Substitutions in a nanobody against a citrate lyase holo-ACP synthase

The target is citrate lyase holo-[acyl-carrier protein] synthase from Fretibacterium sp. OH1220_COT-178.

Target sequence: MALHIGPDEVGGDVGTQGLRRHPFRFSRNVPMANTMREILEAREARWLRRLELSRRGTVLTVTLNVPGPDKTAPHWVNAHRRLCAILECGLRPFGLRYRERNVAADGAEAHFVLGTDALKAKEIAVRFEEEHPAGRLVDADVMDASGRPVGRDVLGLPPRRCLCCGRPARDCAVLRAHPLEEVLARAEAILDVVWEGAGGGERRDG

Starting nanobody, numbered sequentially along the chain: EVQLVESGGGLVQAGGSLRLSCVASGITVSRHLMAWYRQPPGNERDWVATIFGSTIGYADSVKGRFTVSRDNAKNTLYLQMNSLEPEDTATYYCWDAFKDIWGQGTLVTVSS

Predicted complex (target, then binder):
Amino acid sequence: MALHIGPDEVGGDVGTQGLRRHPFRFSRNVPMANTMREILEAREARWLRRLELSRRGTVLTVTLNVPGPDKTAPHWVNAHRRLCAILECGLRPFGLRYRERNVAADGAEAHFVLGTDALKAKEIAVRFEEEHPAGRLVDADVMDASGRPVGRDVLGLPPRRCLCCGRPARDCAVLRAHPLEEVLARAEAILDVVWEGAGGGERRDG
Amino acid sequence: EVQLVESGGGLVQAGGSLRLSCVASGITVSRHLMAWYRQPPGNERDWVATIFGSTIGYADSVKGRFTVSRDNAKNTLYLQMNSLEPEDTATYYCWDAFKDIWGQGTLVTVSS
């Protein structure tokens, strides 16, 4: 049963609230259905980790835009792992210095520290989001070495689009323009392409 | 089926040039993260170059000598290799990262 606890559904700029001068908190690993509080704490922890890592270079942070509160279901976590492995191979030429992957209340996340400048990193991030068949589910956020986020607007690009329509994704989430079931069904259909061509041993659910 | 077919390898004298081709079917090379790798005899595959959209990166050992390009109309990726050295002797592979598919490779032998 999907529990819709909070307002955040699809894509976008989740790090803006993390820019405030709040007391730092450790990220918590929550194994089952997560409260909105726990999800927001995980987002704050992610933001703080991005800031910490940015002292070492440009940070590319990869999450999946998982609709609803069940952000840690195995098929989402496993898809994130596979997409990050693909992206990591493509990042090697651009000075990959460090990587880590974690699963928290807001789902799986990966951080890549790059030697390339933030604009180049954002170009790569956006192209991956746009060109990979599952890229619409990918949120590849860039923070520069000064701890500043670099959005699509820096490249002169429009904001991310809704999975269900052509409006900006944030606008659809705020208006609750689509029922959660519709958004989830769309996201699940897109996710299935991650497993096309997987020949070896990786499974959607394993 | 996705298929990558390399060609253009052969024997060349040191200082010479070759252009390798990778013809793709079942994918659109301009939309995928593509790379060239090479495997010297008895060694592991080494990264040579990556192309993704307008973003291109090269291994230090080939910078300034090798150039990646593509022809979207022919769905073909190229590796122009200039100022070849005996150390460039290897089987060269193209790779589609999105599908994790390799070509069969094309052998380049650079004689002194």

All structures and binding changes here come from computer prediction, not measurement.

1. In the binder's CDR3, Lys99 only grazes target Gly197, and Asp100 has no lasting contact. Does the p.Lys99Arg, p.Asp100Glu variant bind less well than the starting design? No, it is predicted to bind better, and becomes the reference. The binder shifts, Arg99 rests against Gly197, and Glu100 meets target Ile86 and forms a salt bridge with Arg82. Glutamate's extra reach may help, though neither substitution can be credited alone.

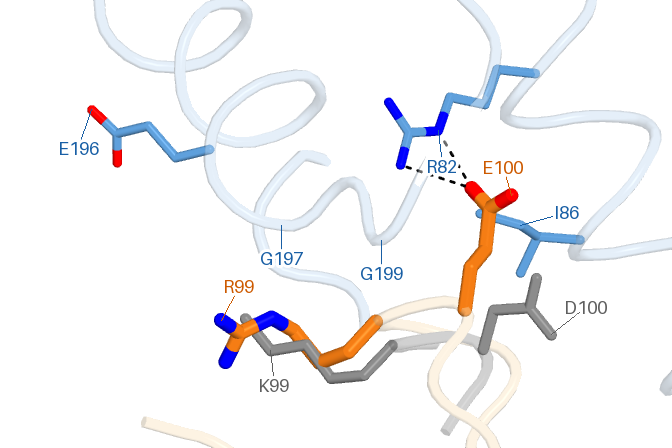
p.Lys99Arg and p.Asp100Glu near target Arg82, Ile86 and Gly197, with old side chains gray, new ones orange and target residues blue. Throughout, dashed lines are the polar contacts of just the one model drawn; the text goes by what most predictions agree on, which may be fewer bonds.

2. Binder Gly57, in CDR2, just brushes target Pro93. How is binding affected by p.Gly57Lys? Positively, in the prediction, so this is the new reference. Lys57 lies against Pro93 and Phe94, its hydrocarbon stem probably covering surface that glycine cannot. The binder shifts again, which may also contribute: its Arg31 gains a salt bridge with target Glu130.

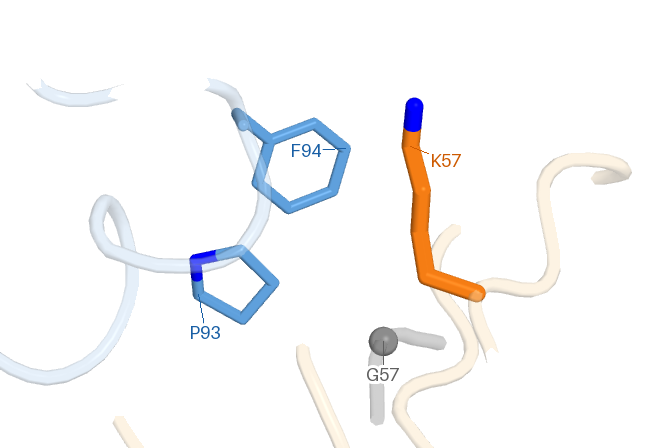
p.Gly57Lys beside target Pro93 and Phe94.

3. Binder Arg31, in CDR1, pairs with target Glu130 and Glu131 while lying close to the like-charged Arg127. Binder Phe98, in CDR3, contacts Ile124, Arg127 and Phe128. Are p.Arg31Lys and p.Phe98Leu together expected to increase affinity? No; a large decrease is expected. The nanobody docks differently, with Lys31 making no stable contact and Leu98 against target Arg101, Asn102 and Val103. Either substitution could be responsible.

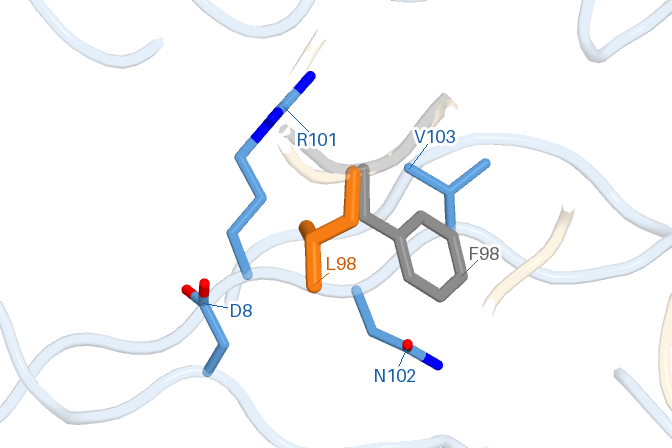
p.Phe98Leu near target Arg101, Asn102 and Val103, with the old binder laid onto the new pose.

4. The reference still has Arg31 and its two salt bridges. Does the p.Arg31Ser variant bind less well? Yes, weaker binding is predicted. Ser31 makes only a backbone hydrogen bond with target Arg127. Losing the glutamate pairings apparently costs more than is saved by separating two positive charges.

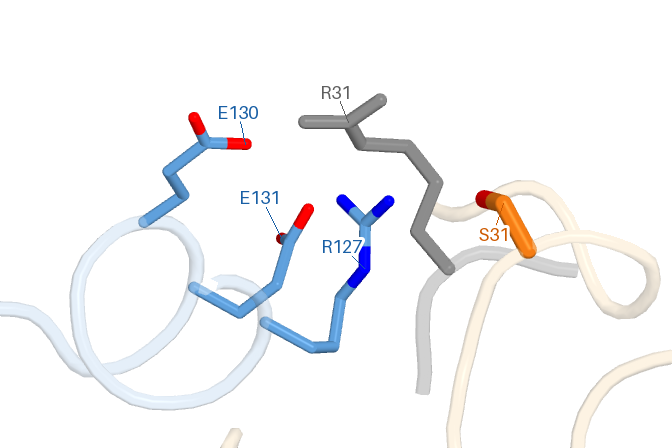
p.Arg31Ser with target Arg127, Glu130 and Glu131.

5. Binder Arg99 now rests against target Pro133. How is binding affected by p.Arg99Tyr? Very negatively, according to the model, which cannot place the binder reliably. The lone proline contact does not explain so large an effect.

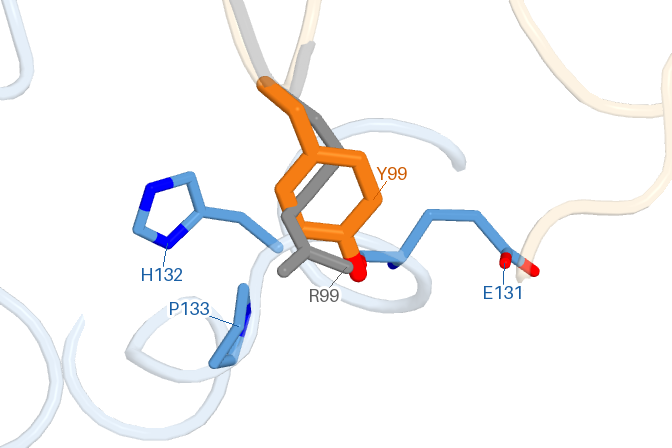
p.Arg99Tyr, laid onto the reference pose, near target Glu131, His132 and Pro133.

6. Binder Leu33, in CDR1, touches a nonpolar patch of target Gly90, Phe94 and Ile124. Is p.Leu33Ile expected to increase affinity? Yes, an increase is expected, and this variant becomes the reference. Ile33 keeps the same partners, while binder Phe52 and Thr55 gain contact with Phe94. Lys57 loses Phe94, and Phe98 loses Ile124. Isoleucine branches nearer the backbone, which may let its neighbors fit better around the patch.

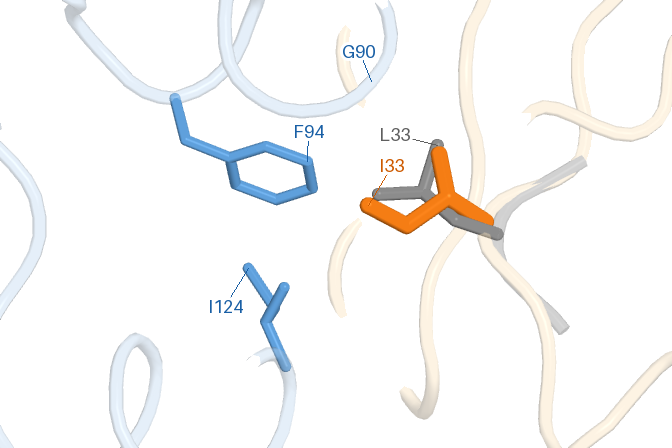
p.Leu33Ile against target Gly90, Phe94 and Ile124.

7. Binder Phe52, in CDR2, lies against target Phe94, Lys120, Glu123, Ile124 and Arg127. Does the p.Phe52Arg variant bind less well than the reference? Yes, far less well by prediction, and no dependable pose emerges. Arginine could in principle pair with Glu123, but it probably sacrifices the ring's nonpolar fit while bringing positive charge near Lys120 and Arg127.

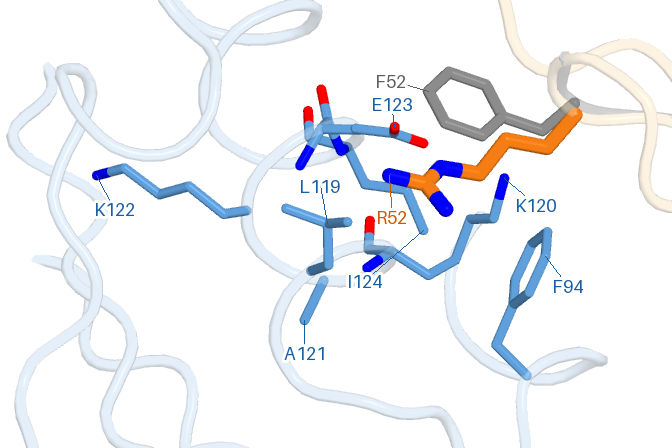
p.Phe52Arg, laid onto the reference pose, near target Phe94, Lys120, Glu123 and Ile124.

8. Binder Phe98 contacts target Arg127 and Phe128, and Arg99 contacts Pro133. How is binding affected by p.Phe98Tyr with p.Arg99Ser? The predicted effect is strongly negative, and the binder's placement becomes uncertain. Tyrosine's hydroxyl may be unwelcome in nonpolar surroundings, but the loss of Arg99 could equally be the cause.

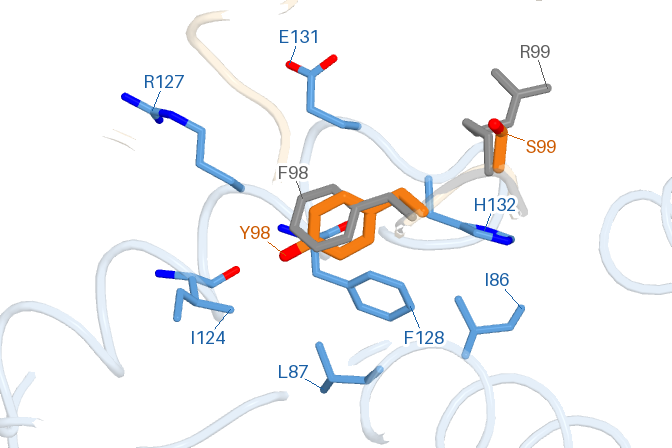
p.Phe98Tyr and p.Arg99Ser, laid onto the reference pose, near target Arg127, Phe128 and His132.

9. With binder Phe98 against target Arg127 and Phe128, is p.Phe98Trp expected to increase affinity? No; a decrease is expected. Trp98 keeps Phe128 and reaches Leu87 and Ile124, but leaves Arg127. The site seems to accommodate a larger aromatic group, though with a poorer fit.

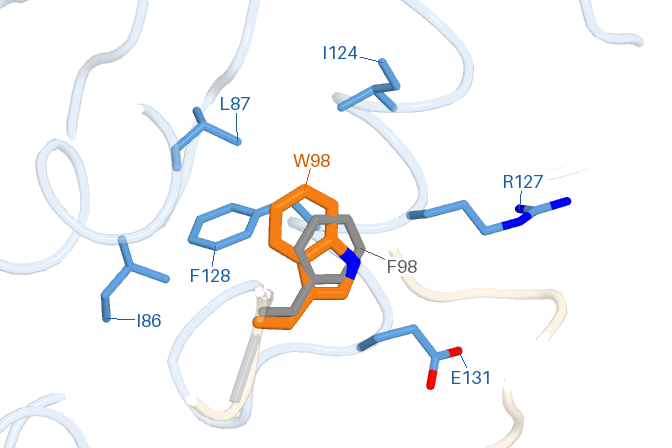
p.Phe98Trp among target Leu87, Ile124, Arg127 and Phe128.

10. Binder Ala97, in CDR3, only skims target Ile86 and Gly90. Does the p.Ala97Ile variant bind less well than the reference? Yes, the model has it binding less well. Ile97 meets Cys89 and Gly90, and Phe98 gains neighbors, but binder Arg31 loses its salt bridge with Glu130 and its close fit against Arg127 and Glu131. Added bulk here probably nudges the binder away from useful contacts elsewhere.

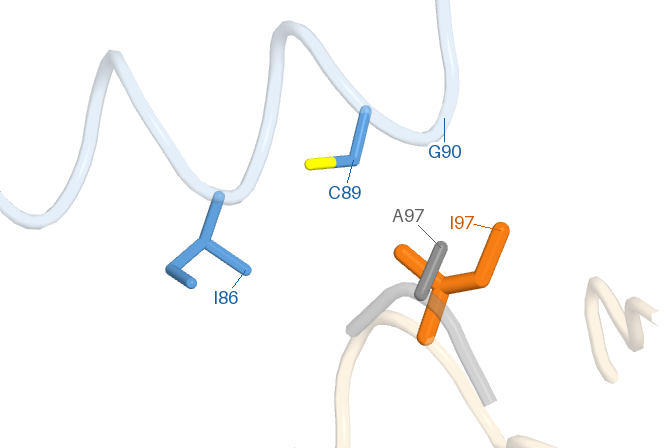
p.Ala97Ile beside target Ile86, Cys89 and Gly90.

11. How is binding affected by p.Phe98His, at the binder position facing target Arg127 and Phe128? Negatively, by a wide predicted margin, with no trustworthy docking. Histidine is aromatic but smaller and more polar, so a ring alone appears insufficient.

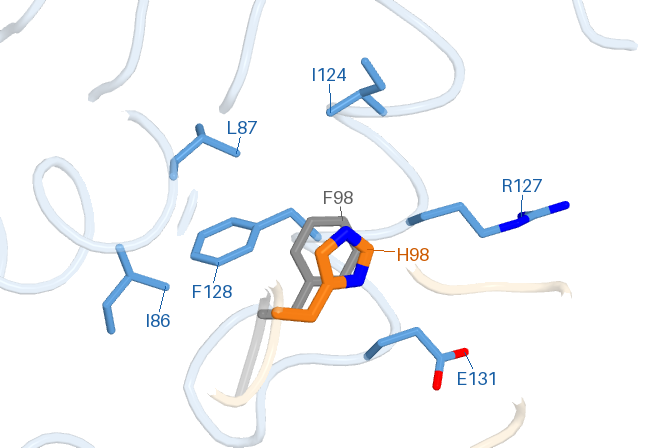
p.Phe98His, laid onto the reference pose, near target Ile124, Arg127 and Phe128.

12. Binder Arg99 has target Pro133 as its only steady partner. Is p.Arg99Gly expected to increase affinity? No; a large decrease is expected. Gly99 holds no lasting contact with the target. Since bulky tyrosine also fares badly, arginine may contribute through its charge or by shaping CDR3, though the contacts leave this open.

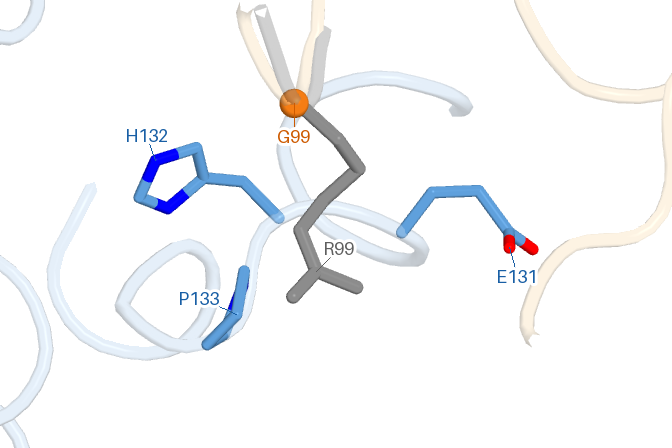
p.Arg99Gly near target Glu131, His132 and Pro133.

13. Does the variant with p.Phe98Leu alone, replacing the ring beside target Arg127 and Phe128, bind less well than the reference? Yes, much weaker binding is predicted, without a reliable pose. Leucine is nonpolar but lacks a flat aromatic face, which this site seems to need. This substitution may therefore have been enough to cause the drop in variant 3.

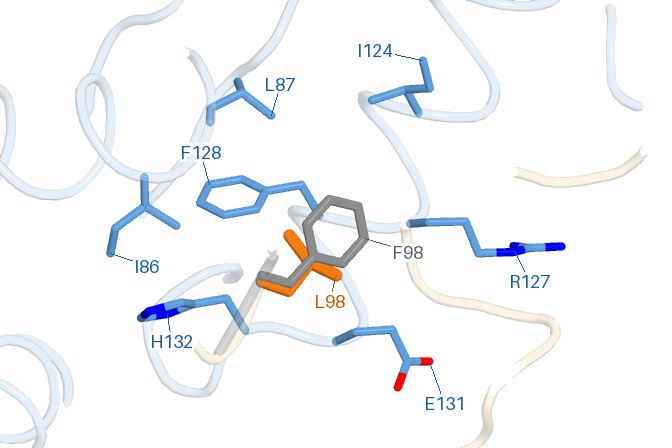
p.Phe98Leu, laid onto the reference pose, near target Ile124, Arg127 and Phe128.

14. Binder Thr55, in CDR2, touches target Phe94 and hydrogen-bonds to Lys120. How is binding affected by p.Thr55Ile? Negatively, the model predicts. Ile55 still touches both residues, but the hydrogen bond is gone. Threonine probably suits this spot because it offers both a methyl group for the ring and a hydroxyl for the lysine.

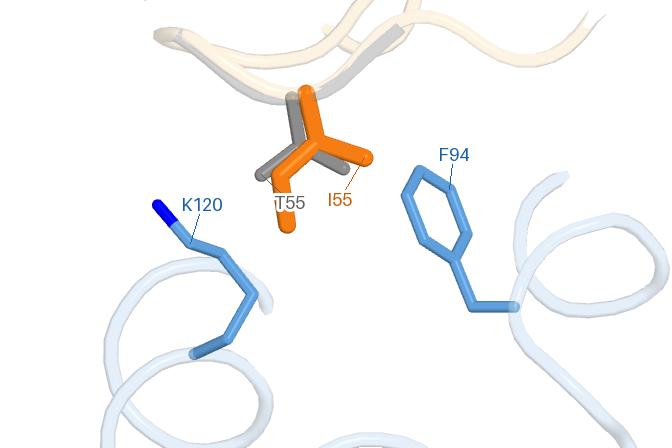
p.Thr55Ile with target Phe94 and Lys120.

15. In the binder's CDR2, Thr50 sits against target Pro93 and Phe94, while Ser54 has no stable partner. Are p.Thr50Phe and p.Ser54Gln together expected to increase affinity? No; a steep decrease is expected. Phe50 retains only Pro93, Gln54 finds no steady contact, and the binder's framework Trp47 loses Pro93. Crowding by the new ring is plausible, but the two effects cannot be separated.

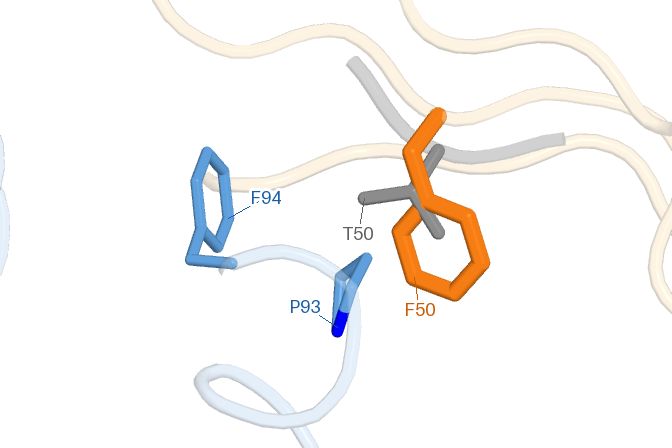
p.Thr50Phe beside target Pro93 and Phe94.

16. Binder Arg31 lies beside target Arg127 and bridges to Glu130 and Glu131. Does the p.Arg31Glu variant bind less well than the reference? Yes, it is predicted to bind far less well. Like serine, Glu31 makes only a backbone hydrogen bond with Arg127, and binder Ile33 and Thr50 lose their hold on Phe94. Repulsion from the two glutamates may explain why reversing the charge costs more than removing it.

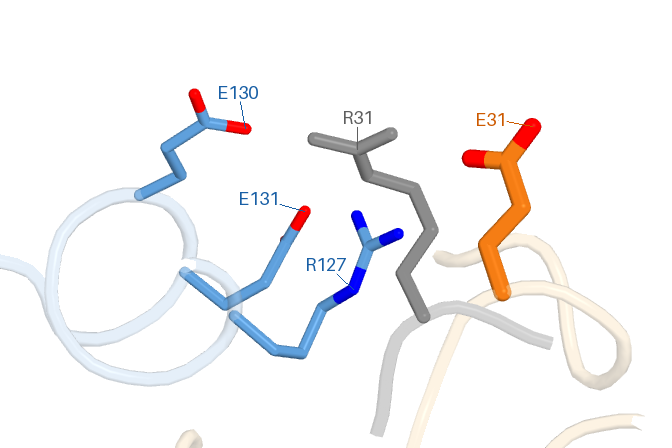
p.Arg31Glu with target Arg127, Glu130 and Glu131.

The best design is variant 6, which carries p.Leu33Ile, p.Gly57Lys, p.Lys99Arg and p.Asp100Glu. It is predicted to bind far better than the starting nanobody, with a confidently modelled interface.

Its sequence: EVQLVESGGGLVQAGGSLRLSCVASGITVSRHIMAWYRQPPGNERDWVATIFGSTIKYADSVKGRFTVSRDNAKNTLYLQMNSLEPEDTATYYCWDAFREIWGQGTLVTVSS

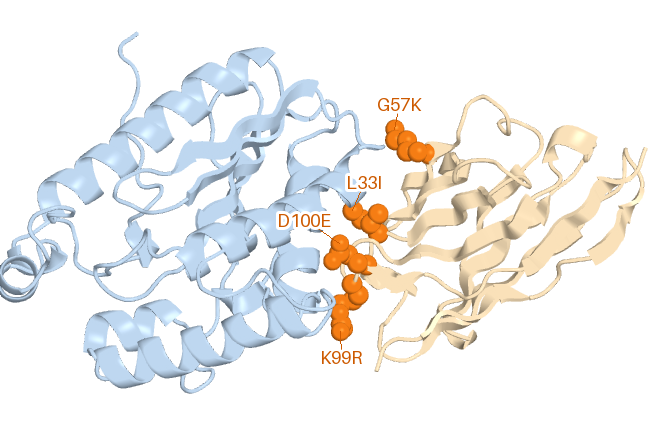
The whole final complex, with the target pale blue, the binder pale orange and side chains that differ from the start as orange spheres.

The predictions favor a closely fitted nonpolar center: binder Ile33 over target Gly90, Phe94 and Ile124, Phe52 between Phe94 and the helix bearing Ile124, and Phe98 against Arg127 and Phe128. At position 98, phenylalanine is preferred to larger, more polar or aliphatic side chains. Binder Trp47, Thr50 and Lys57 cover target Pro93, and Trp95 meets Cys89.

Around this center, they favor complementary polar groups: binder Arg31 for target Glu130 and Glu131, Thr55's hydroxyl for Lys120, and Glu100 for Arg82, although Glu100 is only tested alongside Arg99. Arg99 is best kept, despite its modest contact with Pro133. The predictions argue against arginine at 52, a small neutral or acidic residue at 31, and extra bulk at 97 and possibly 50.